The target is a HEAT repeat domain-containing protein from Bacteroides.

Target sequence: MENFNYNSVPFNYLHCLNPACSRSSNCLRHLAAQHVPAEVARIMAVNPANYPSEAERCIYFRSTEKQRYAWGISALFDNIPYKKAIYLKREIHDLYPRTTYYRILHQERGLSPAEQERISGLFTQIGIGEAPAFDRYTEEYEWDEQHTPKGCVAP
Starting binder: MRIIMDNRYYIAVEFMGNYFVFRKRHYSLKFIKFLLELYKDGELGEDEIAPDISEEEKAEVLREALQ

The predicted pose of the binder on its target:
Amino acid sequence: MENFNYNSVPFNYLHCLNPACSRSSNCLRHLAAQHVPAEVARIMAVNPANYPSEAERCIYFRSTEKQRYAWGISALFDNIPYKKAIYLKREIHDLYPRTTYYRILHQERGLSPAEQERISGLFTQIGIGEAPAFDRYTEEYEWDEQHTPKGCVAP
Amino acid sequence: MRIIMDNRYYIAVEFMGNYFVFRKRHYSLKFIKFLLELYKDGELGEDEIAPDISEEEKAEVLREALQ
């Protein structure tokens, strides 16, 4: 039993209502459509006229495979020499708008696997061999339809 | 602060004579209060509070909130 939280579904996320889709059990748009609460009067949906003839060629497909998101960076620096920790804090801060950085600090925003890898690369660049230890981890659906791992630019 | 809209997707507030709009997917009410305190103290500019929402989206939400 999955604990699906419909509140995680973005505004205007395209739902898919194609009952004949052979990939429906692994499609996030289908999963979202299955969990629309009764009080939600309207949803955005893939136009049936655009359903693909072959599921493998669907340009709307989004995997339900969950990604491991990290939350919080307060413990990240606990065992790092002071000068290296200051450098890393600055480099990580510079990846984000100021309020987004505050959201990360306060665990209001998770860090994707790509963002975690980017931070791991910063550790490696300054000779820290230990993988970054974030404060906690969850398994999350990937709702972001445009992936930007390089630069880690996200609202 | 005064909440002028709180629906499934948005919280809109009036604070110190300005309007702010937040996506509920990105901001808890507790965190909104933290940000507005920083704004009051001069630590954040008005344009830094919710960088993830465009002026067009903000305007649309406010039109609904203020009708």

Every structure and every binding outcome described here is computed, not measured in a laboratory.

## Variant 1: Arg25 to Ala

Arg25 sits in a binder loop. Its side chain hydrogen-bonds to the backbone of the target's Ser8 and lies against the target's Pro10. What happens when alanine replaces this long, charged side chain?

Prediction: the variant scores far below the starting design, which stays the best so far. The model gives no trustworthy placement for Ala25, so its new contacts can't be read. A likely reason is that alanine is too short and nonpolar to replace either contact.

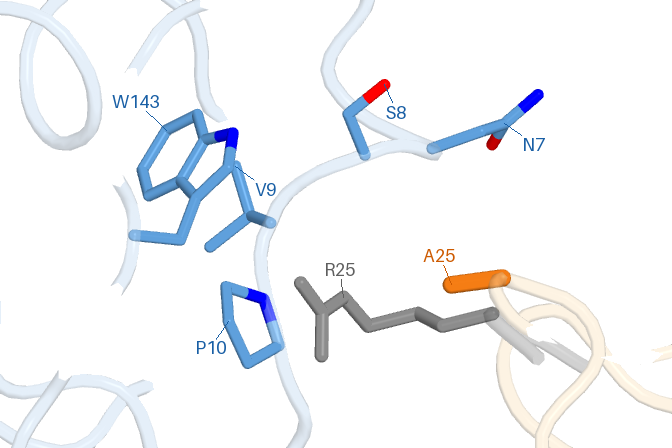
Arg25 to Ala, with the old side chain in gray, the new one in orange and the target's Asn7, Ser8, Val9, Pro10 and Trp143 in blue. Each close-up shows one of several predicted models, with close polar atoms joined by dashes; the description keeps to bonds found in a majority of the models.

## Variant 2: Tyr10 to Phe

Tyr10, on the binder's second strand, makes only marginal contact with the target's Phe11. The edit removes one hydroxyl and keeps the aromatic ring. Does that small change matter?

Prediction: the edit is predicted to improve binding, and this variant becomes the best design so far. Phe10 now packs against the target's Phe11, and the binder's neighboring Tyr9 gains contact with the target's Pro10. Losing a polar group probably suits this greasy, aromatic spot.

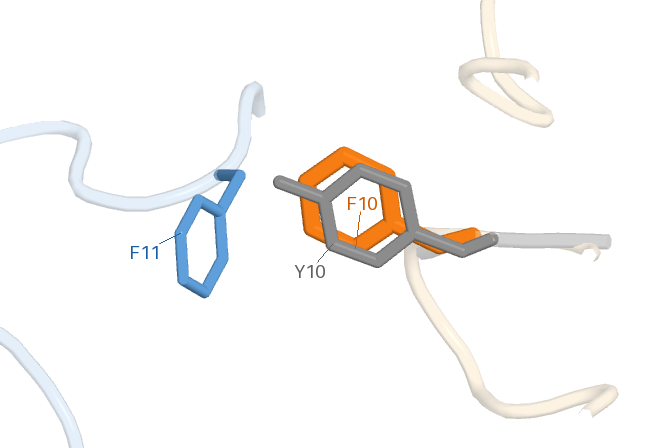
Tyr10 to Phe, beside the target's Phe11.

## Variant 3: Phe31 to His, Leu38 to Ala, Glu43 to Val, Leu44 to Met

In helix 1 of the binder, Phe31 packs against the target's Tyr102, Arg103, His106 and Glu108, while Leu38 covers Tyr102. In the loop that follows, Glu43 makes a backbone hydrogen bond to the target's Arg98, and Leu44 rests on Arg98 and Tyr102. Can all four change together?

Prediction: affinity is far lower, and the best design so far is unchanged. None of the new residues has a reliable modelled position. Smaller or more polar side chains in helix 1 may cover the target less well, but the four edits can't be told apart.

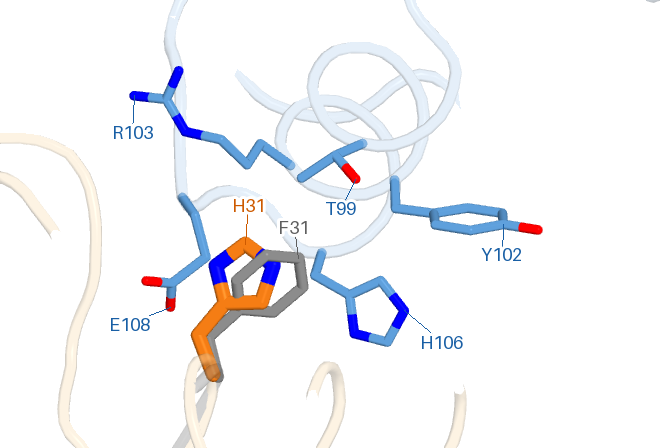
Phe31 to His, laid onto the earlier design's pose, with the target's Thr99, Tyr102, Arg103, His106 and Glu108.

## Variant 4: Tyr9 to Val, Phe10 to Trp, Ser28 to Arg, Ile49 to Ser

Tyr9 packs on the target's Pro10 and Phe11, and Phe10 also meets Phe11. Ser28, in a loop, hydrogen-bonds to the target's Glu108 through both backbone and side chain. Ile49, in another loop, only grazes the target's Thr99. Would arginine, opposite in charge to Glu108, help carry the set?

Prediction: no; the calculation strongly disfavors this combination, and it is not carried forward. The new side chains have no dependable placement. Valine offers less surface than tyrosine and no ring, which may contribute, though the blame can't be assigned to any one edit.

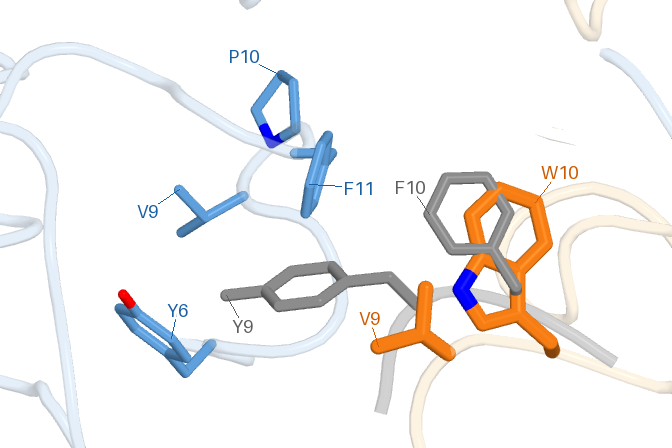
Tyr9 to Val and Phe10 to Trp, near the target's Tyr6, Val9, Pro10 and Phe11.

## Variant 5: Ser28 to Tyr

Here Ser28 changes alone. It starts with its backbone and side-chain hydrogen bonds to the target's Glu108. Tyrosine also carries a hydroxyl, but on a much larger side chain. Is the hydroxyl enough?

Prediction: this variant falls far below the best design so far, which is kept. Tyr28 can't be placed with confidence. The bulk of the ring is a plausible problem where a small polar residue had fitted.

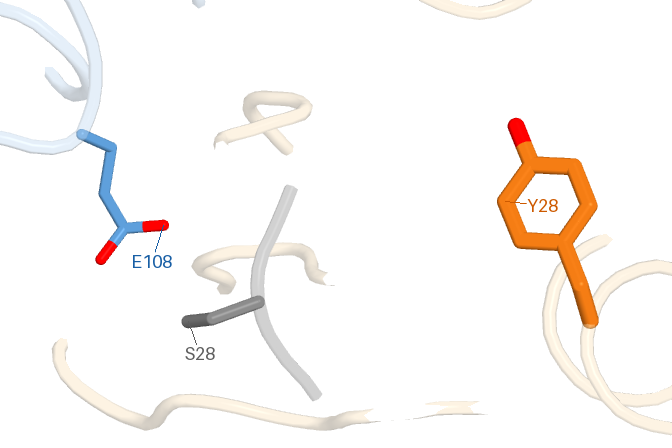
Ser28 to Tyr, laid onto the earlier design's pose, with the target's Glu108.

## Variant 6: Arg23 to Lys

Arg23 lies on the binder's third strand and has no steady contact with the target. Lysine keeps the positive charge. Should an edit away from the interface register at all?

Prediction: it does, with higher affinity, and the variant becomes the best design so far. Lys23 still doesn't touch the target. Elsewhere, the binder's Tyr27 gains packing on the target's Thr99, and Ile49 gains a backbone hydrogen bond to the same residue. How the edit would cause these shifts isn't clear from the contacts.

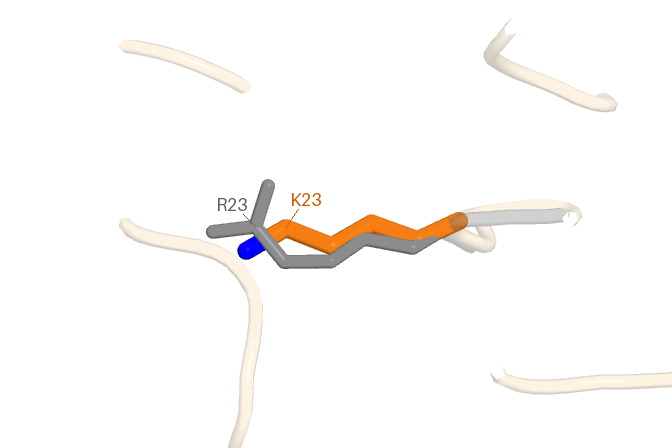
Arg23 to Lys, with no target residue close enough to be drawn.

## Variant 7: Asn7 to Ser, Asn18 to Pro, Glu55 to Lys, Glu60 to Phe

Asn7 and Asn18 are in binder loops, and Glu55 and Glu60 are in helix 2. None has a steady contact with the target. Could any of the replacements create one?

Prediction: the set is favored by the calculation and becomes the best design so far. Phe60 now packs on the target's Phe11, while the other three new residues still make no steady contact. Tyr27 loses its recent packing on Thr99. An aromatic side chain meeting another may help, but no variant tests Phe60 alone.

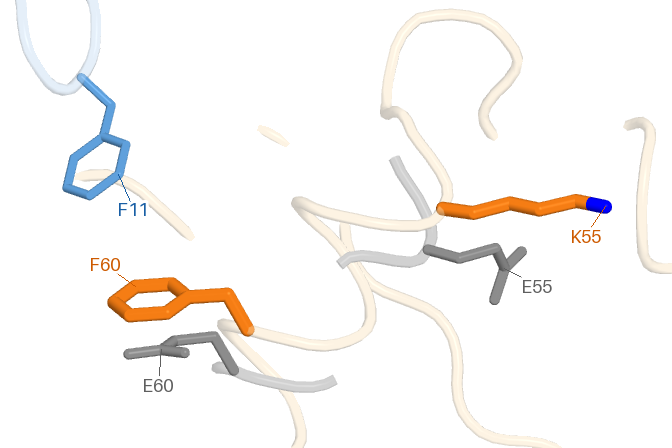
Glu60 to Phe and Glu55 to Lys, with the target's Phe11.

## Variant 8: Tyr9 to Gly

Tyr9 packs on the target's Pro10 and Phe11 from its binder loop. Glycine has no side chain to do so. How much does the ring contribute?

Prediction: the variant scores below the best design so far, which is retained. Gly9 has only a trace of contact with Phe11. The binder's Arg8 also loses its hydrogen bond to the target's Asn7 and its salt bridge with Glu39, and Phe60 comes away from Phe11. Loss of the aromatic surface is the simplest explanation.

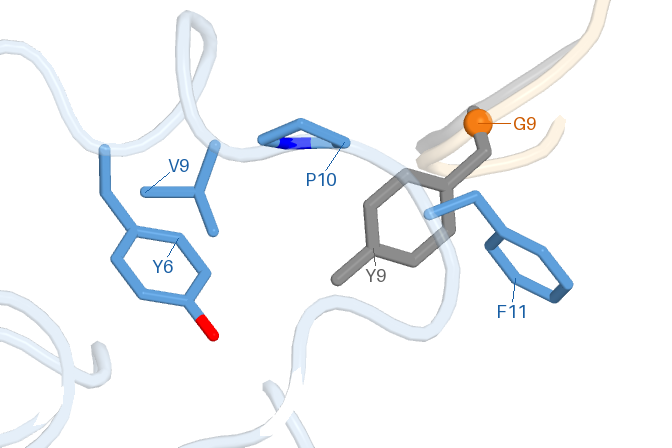
Tyr9 to Gly, near the target's Tyr6, Val9, Pro10 and Phe11.

## Variant 9: Glu48 to His

Glu48, in a binder loop, forms a salt bridge with the target's Arg98, and its backbone hydrogen-bonds to the target's Thr99. Can histidine, still polar but without the negative charge, take over?

Prediction: the edit is predicted to impair binding, and the best design so far stands. The backbone bond to Thr99 survives, but the salt bridge is gone, and the binder's Leu44 no longer packs on the target's Tyr102. Arg98 probably favors a negative partner.

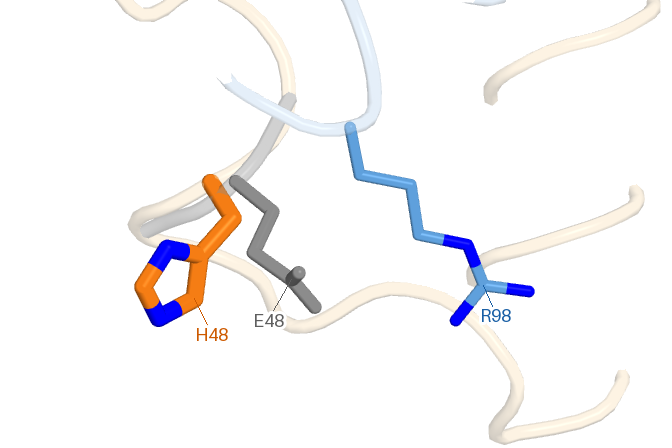
Glu48 to His, with the target's Arg98.

## Variant 10: Arg25 to Met

Arg25 again starts with its side-chain hydrogen bond to the backbone of Ser8 and its packing on Pro10, both on the target. Methionine is long but uncharged. Is length sufficient?

Prediction: affinity is far lower, so arginine stays. Met25 does keep the packing on Pro10, but the hydrogen bond to Ser8 disappears. That points to the polar contact as something packing alone doesn't replace.

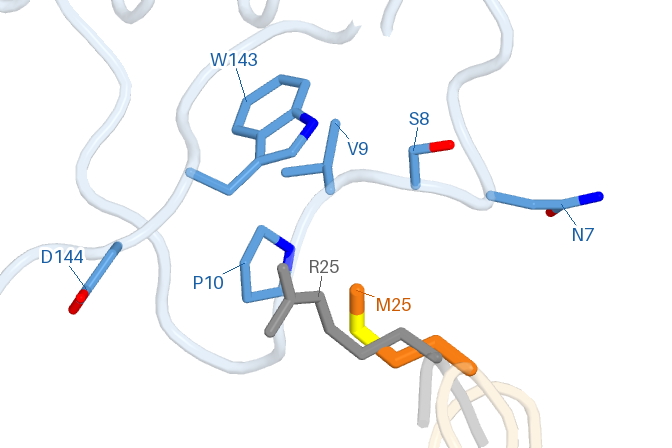
Arg25 to Met, with the target's Asn7, Ser8, Val9, Pro10, Trp143 and Asp144.

## Variant 11: Leu35 to Gln

Leu35 sits in helix 1 and packs on the target's Thr99. Glutamine is of similar size but polar. Does the site accept it?

Prediction: the calculation strongly disfavors glutamine, and the best design so far is unchanged. No confident position is available for Gln35. Since size changes little, the added polarity is the likelier difficulty.

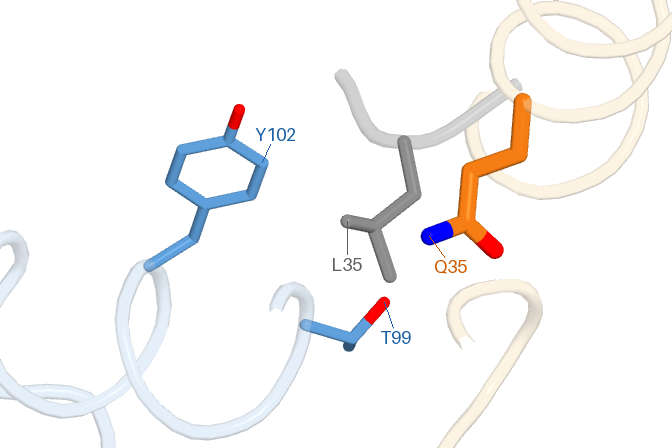
Leu35 to Gln, laid onto the earlier design's pose, with the target's Thr99 and Tyr102.

## Variant 12: Glu48 to Leu

Position 48 returns, with Glu48 holding its salt bridge to the target's Arg98 and its backbone bond to Thr99. Could a greasy side chain compensate for the lost charge?

Prediction: this variant scores far below the best design so far and is dropped. Leu48 keeps only the backbone bond. Leu44 loses its packing on the target's Tyr102, and the binder's Pro51 loses Pro97. A nonpolar side chain can't pair with Arg98's charge.

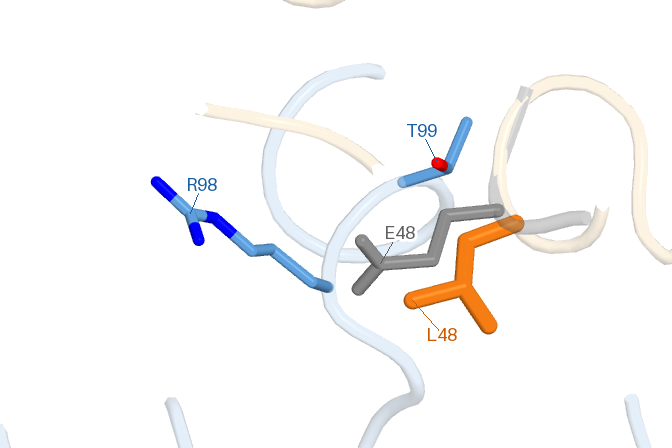
Glu48 to Leu, with the target's Arg98 and Thr99.

## Variant 13: Ser28 to Lys

Ser28 now has a hydrogen bond to the target's Glu108. Lysine brings a positive charge toward that negative residue. Does the attraction win out?

Prediction: predicted affinity is lower, and serine remains in the best design so far. Lys28 hardly meets Glu108 at all. Opposite charge evidently isn't enough in the model, perhaps because the longer side chain fits less well than serine.

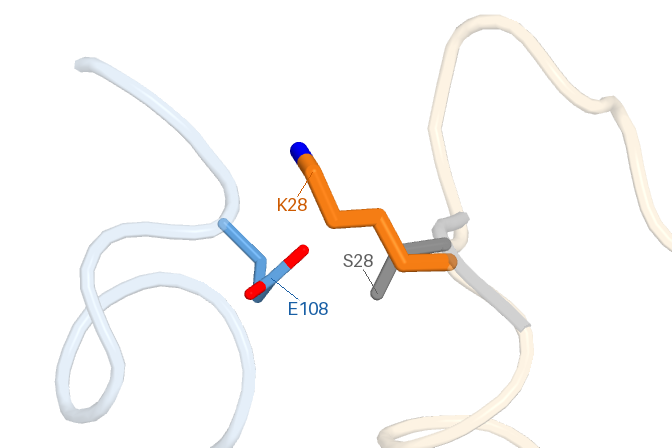
Ser28 to Lys, with the target's Glu108.

## Variant 14: Glu48 to Ile

Glu48 has the same two contacts as before, with the target's Arg98 and Thr99. Isoleucine is nonpolar like leucine but branched differently. Does the shape make it acceptable?

Prediction: the variant ranks below the best design so far, which is kept. Ile48 retains the backbone bond to Thr99 and loses the salt bridge. Tyr27 gains packing on Thr99, but Leu44 again loses Tyr102. The missing negative charge remains the likely cause.

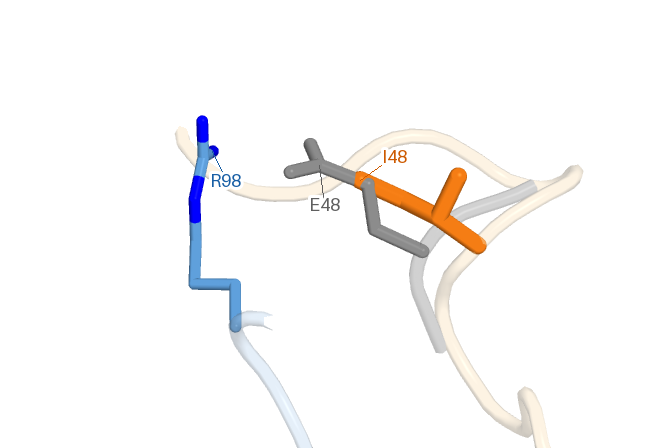
Glu48 to Ile, with the target's Arg98.

## Variant 15: Phe10 to Trp, Pro18 to Asn, Glu37 to Lys, Lys55 to Leu

Phe10 packs on the target's Phe11. Pro18 in a loop, Glu37 in helix 1 and Lys55 in helix 2 have no steady target contact. What does a larger ring do, alongside three edits away from the interface?

Prediction: almost nothing changes; the variant scores level with the best design so far, which is not replaced. Trp10 still packs on Phe11, and the other three remain out of contact. An aromatic ring of either size may serve at position 10, although the edits could also offset one another.

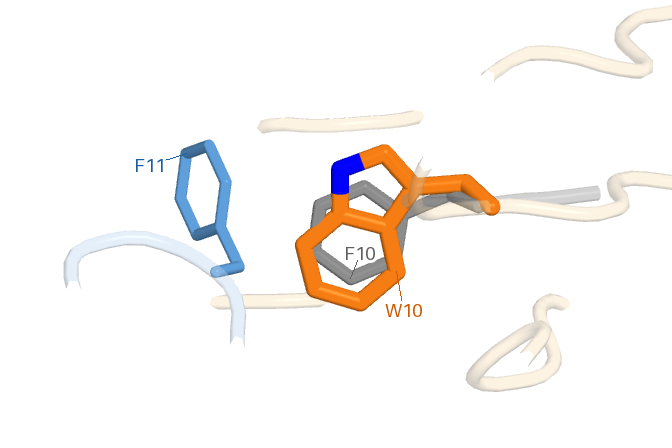
Phe10 to Trp, with the target's Phe11.

## Variant 16: Tyr9 to Ser, Phe10 to Gln, Leu38 to Ile, Pro51 to Leu

Tyr9 packs on the target's Pro10 and Phe11, and Phe10 on Phe11. Leu38 covers the target's Tyr102, and Pro51, in a loop, meets Pro97 and Thr99. Can the first two positions go polar while the others stay greasy?

Prediction: binding is predicted to be much weaker, and the best design so far holds. None of the four replacements is placed reliably. Losing two aromatic rings near Phe11 may matter most, but the combination doesn't prove it.

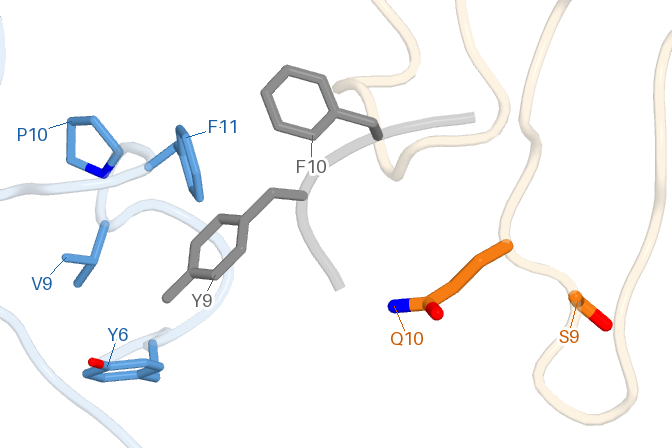
Tyr9 to Ser and Phe10 to Gln, laid onto the earlier design's pose, with the target's Tyr6, Val9, Pro10 and Phe11.

## Variant 17: Phe34 to Tyr

Phe34, in helix 1, packs on the target's Tyr102 and His106. Tyrosine keeps the ring and adds a hydroxyl. Is the addition welcome?

Prediction: the result is about even, so phenylalanine stays. Tyr34 still packs on His106 but loses Tyr102. Keeping the aromatic ring may be what preserves the score.

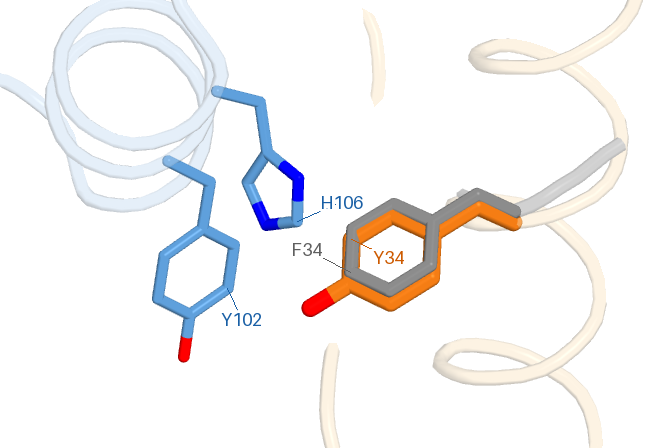
Phe34 to Tyr, with the target's Tyr102 and His106.

## The best design overall

The best design is variant 7, which also carries Tyr10 to Phe and Arg23 to Lys. Its predicted affinity is far higher than the starting design's.

Final binder: MRIIMDSRYFIAVEFMGPYFVFKKRHYSLKFIKFLLELYKDGELGEDEIAPDISKEEKAFVLREALQ

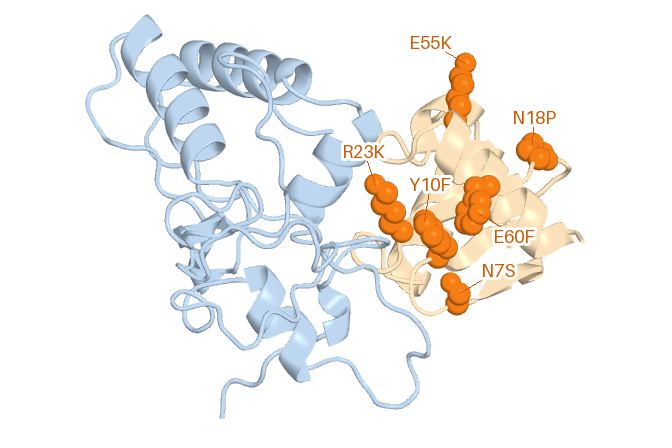
The whole final complex, with the target in pale blue, the binder in pale orange and the side chains that differ from the start as orange spheres.

## What this target wants from a binder

Around the target's Pro10 and Phe11, the predictions favor aromatic side chains. Tyr9 is worth keeping: glycine alone lowers the score, and valine and serine appear only in combinations that fail badly. At position 10, phenylalanine is favored over tyrosine, and tryptophan gives mixed results in combinations. Phe60 may add to this patch, but its share is untested.

Arg25 needs both reach and polarity, since neither alanine nor methionine replaces its bond to Ser8's backbone. Glu48 should stay negative opposite Arg98; histidine, leucine and isoleucine all score lower. Ser28 is best left small and polar beside Glu108, where tyrosine and lysine both do worse.

Along helix 1, the predictions favor a greasy Leu35 over glutamine and an aromatic residue at 34. Phe31, Leu38, Leu44 and Pro51 also pack on the target, but they were changed only in combinations, so their individual needs remain uncertain. Arg8, with its salt bridge to Glu39, and Asp52, with one to Arg103, were never varied.

The main things to avoid are trading a charged or hydrogen-bonding side chain for a greasy one, putting polar groups where the binder packs, and assuming that opposite charge alone will make a contact.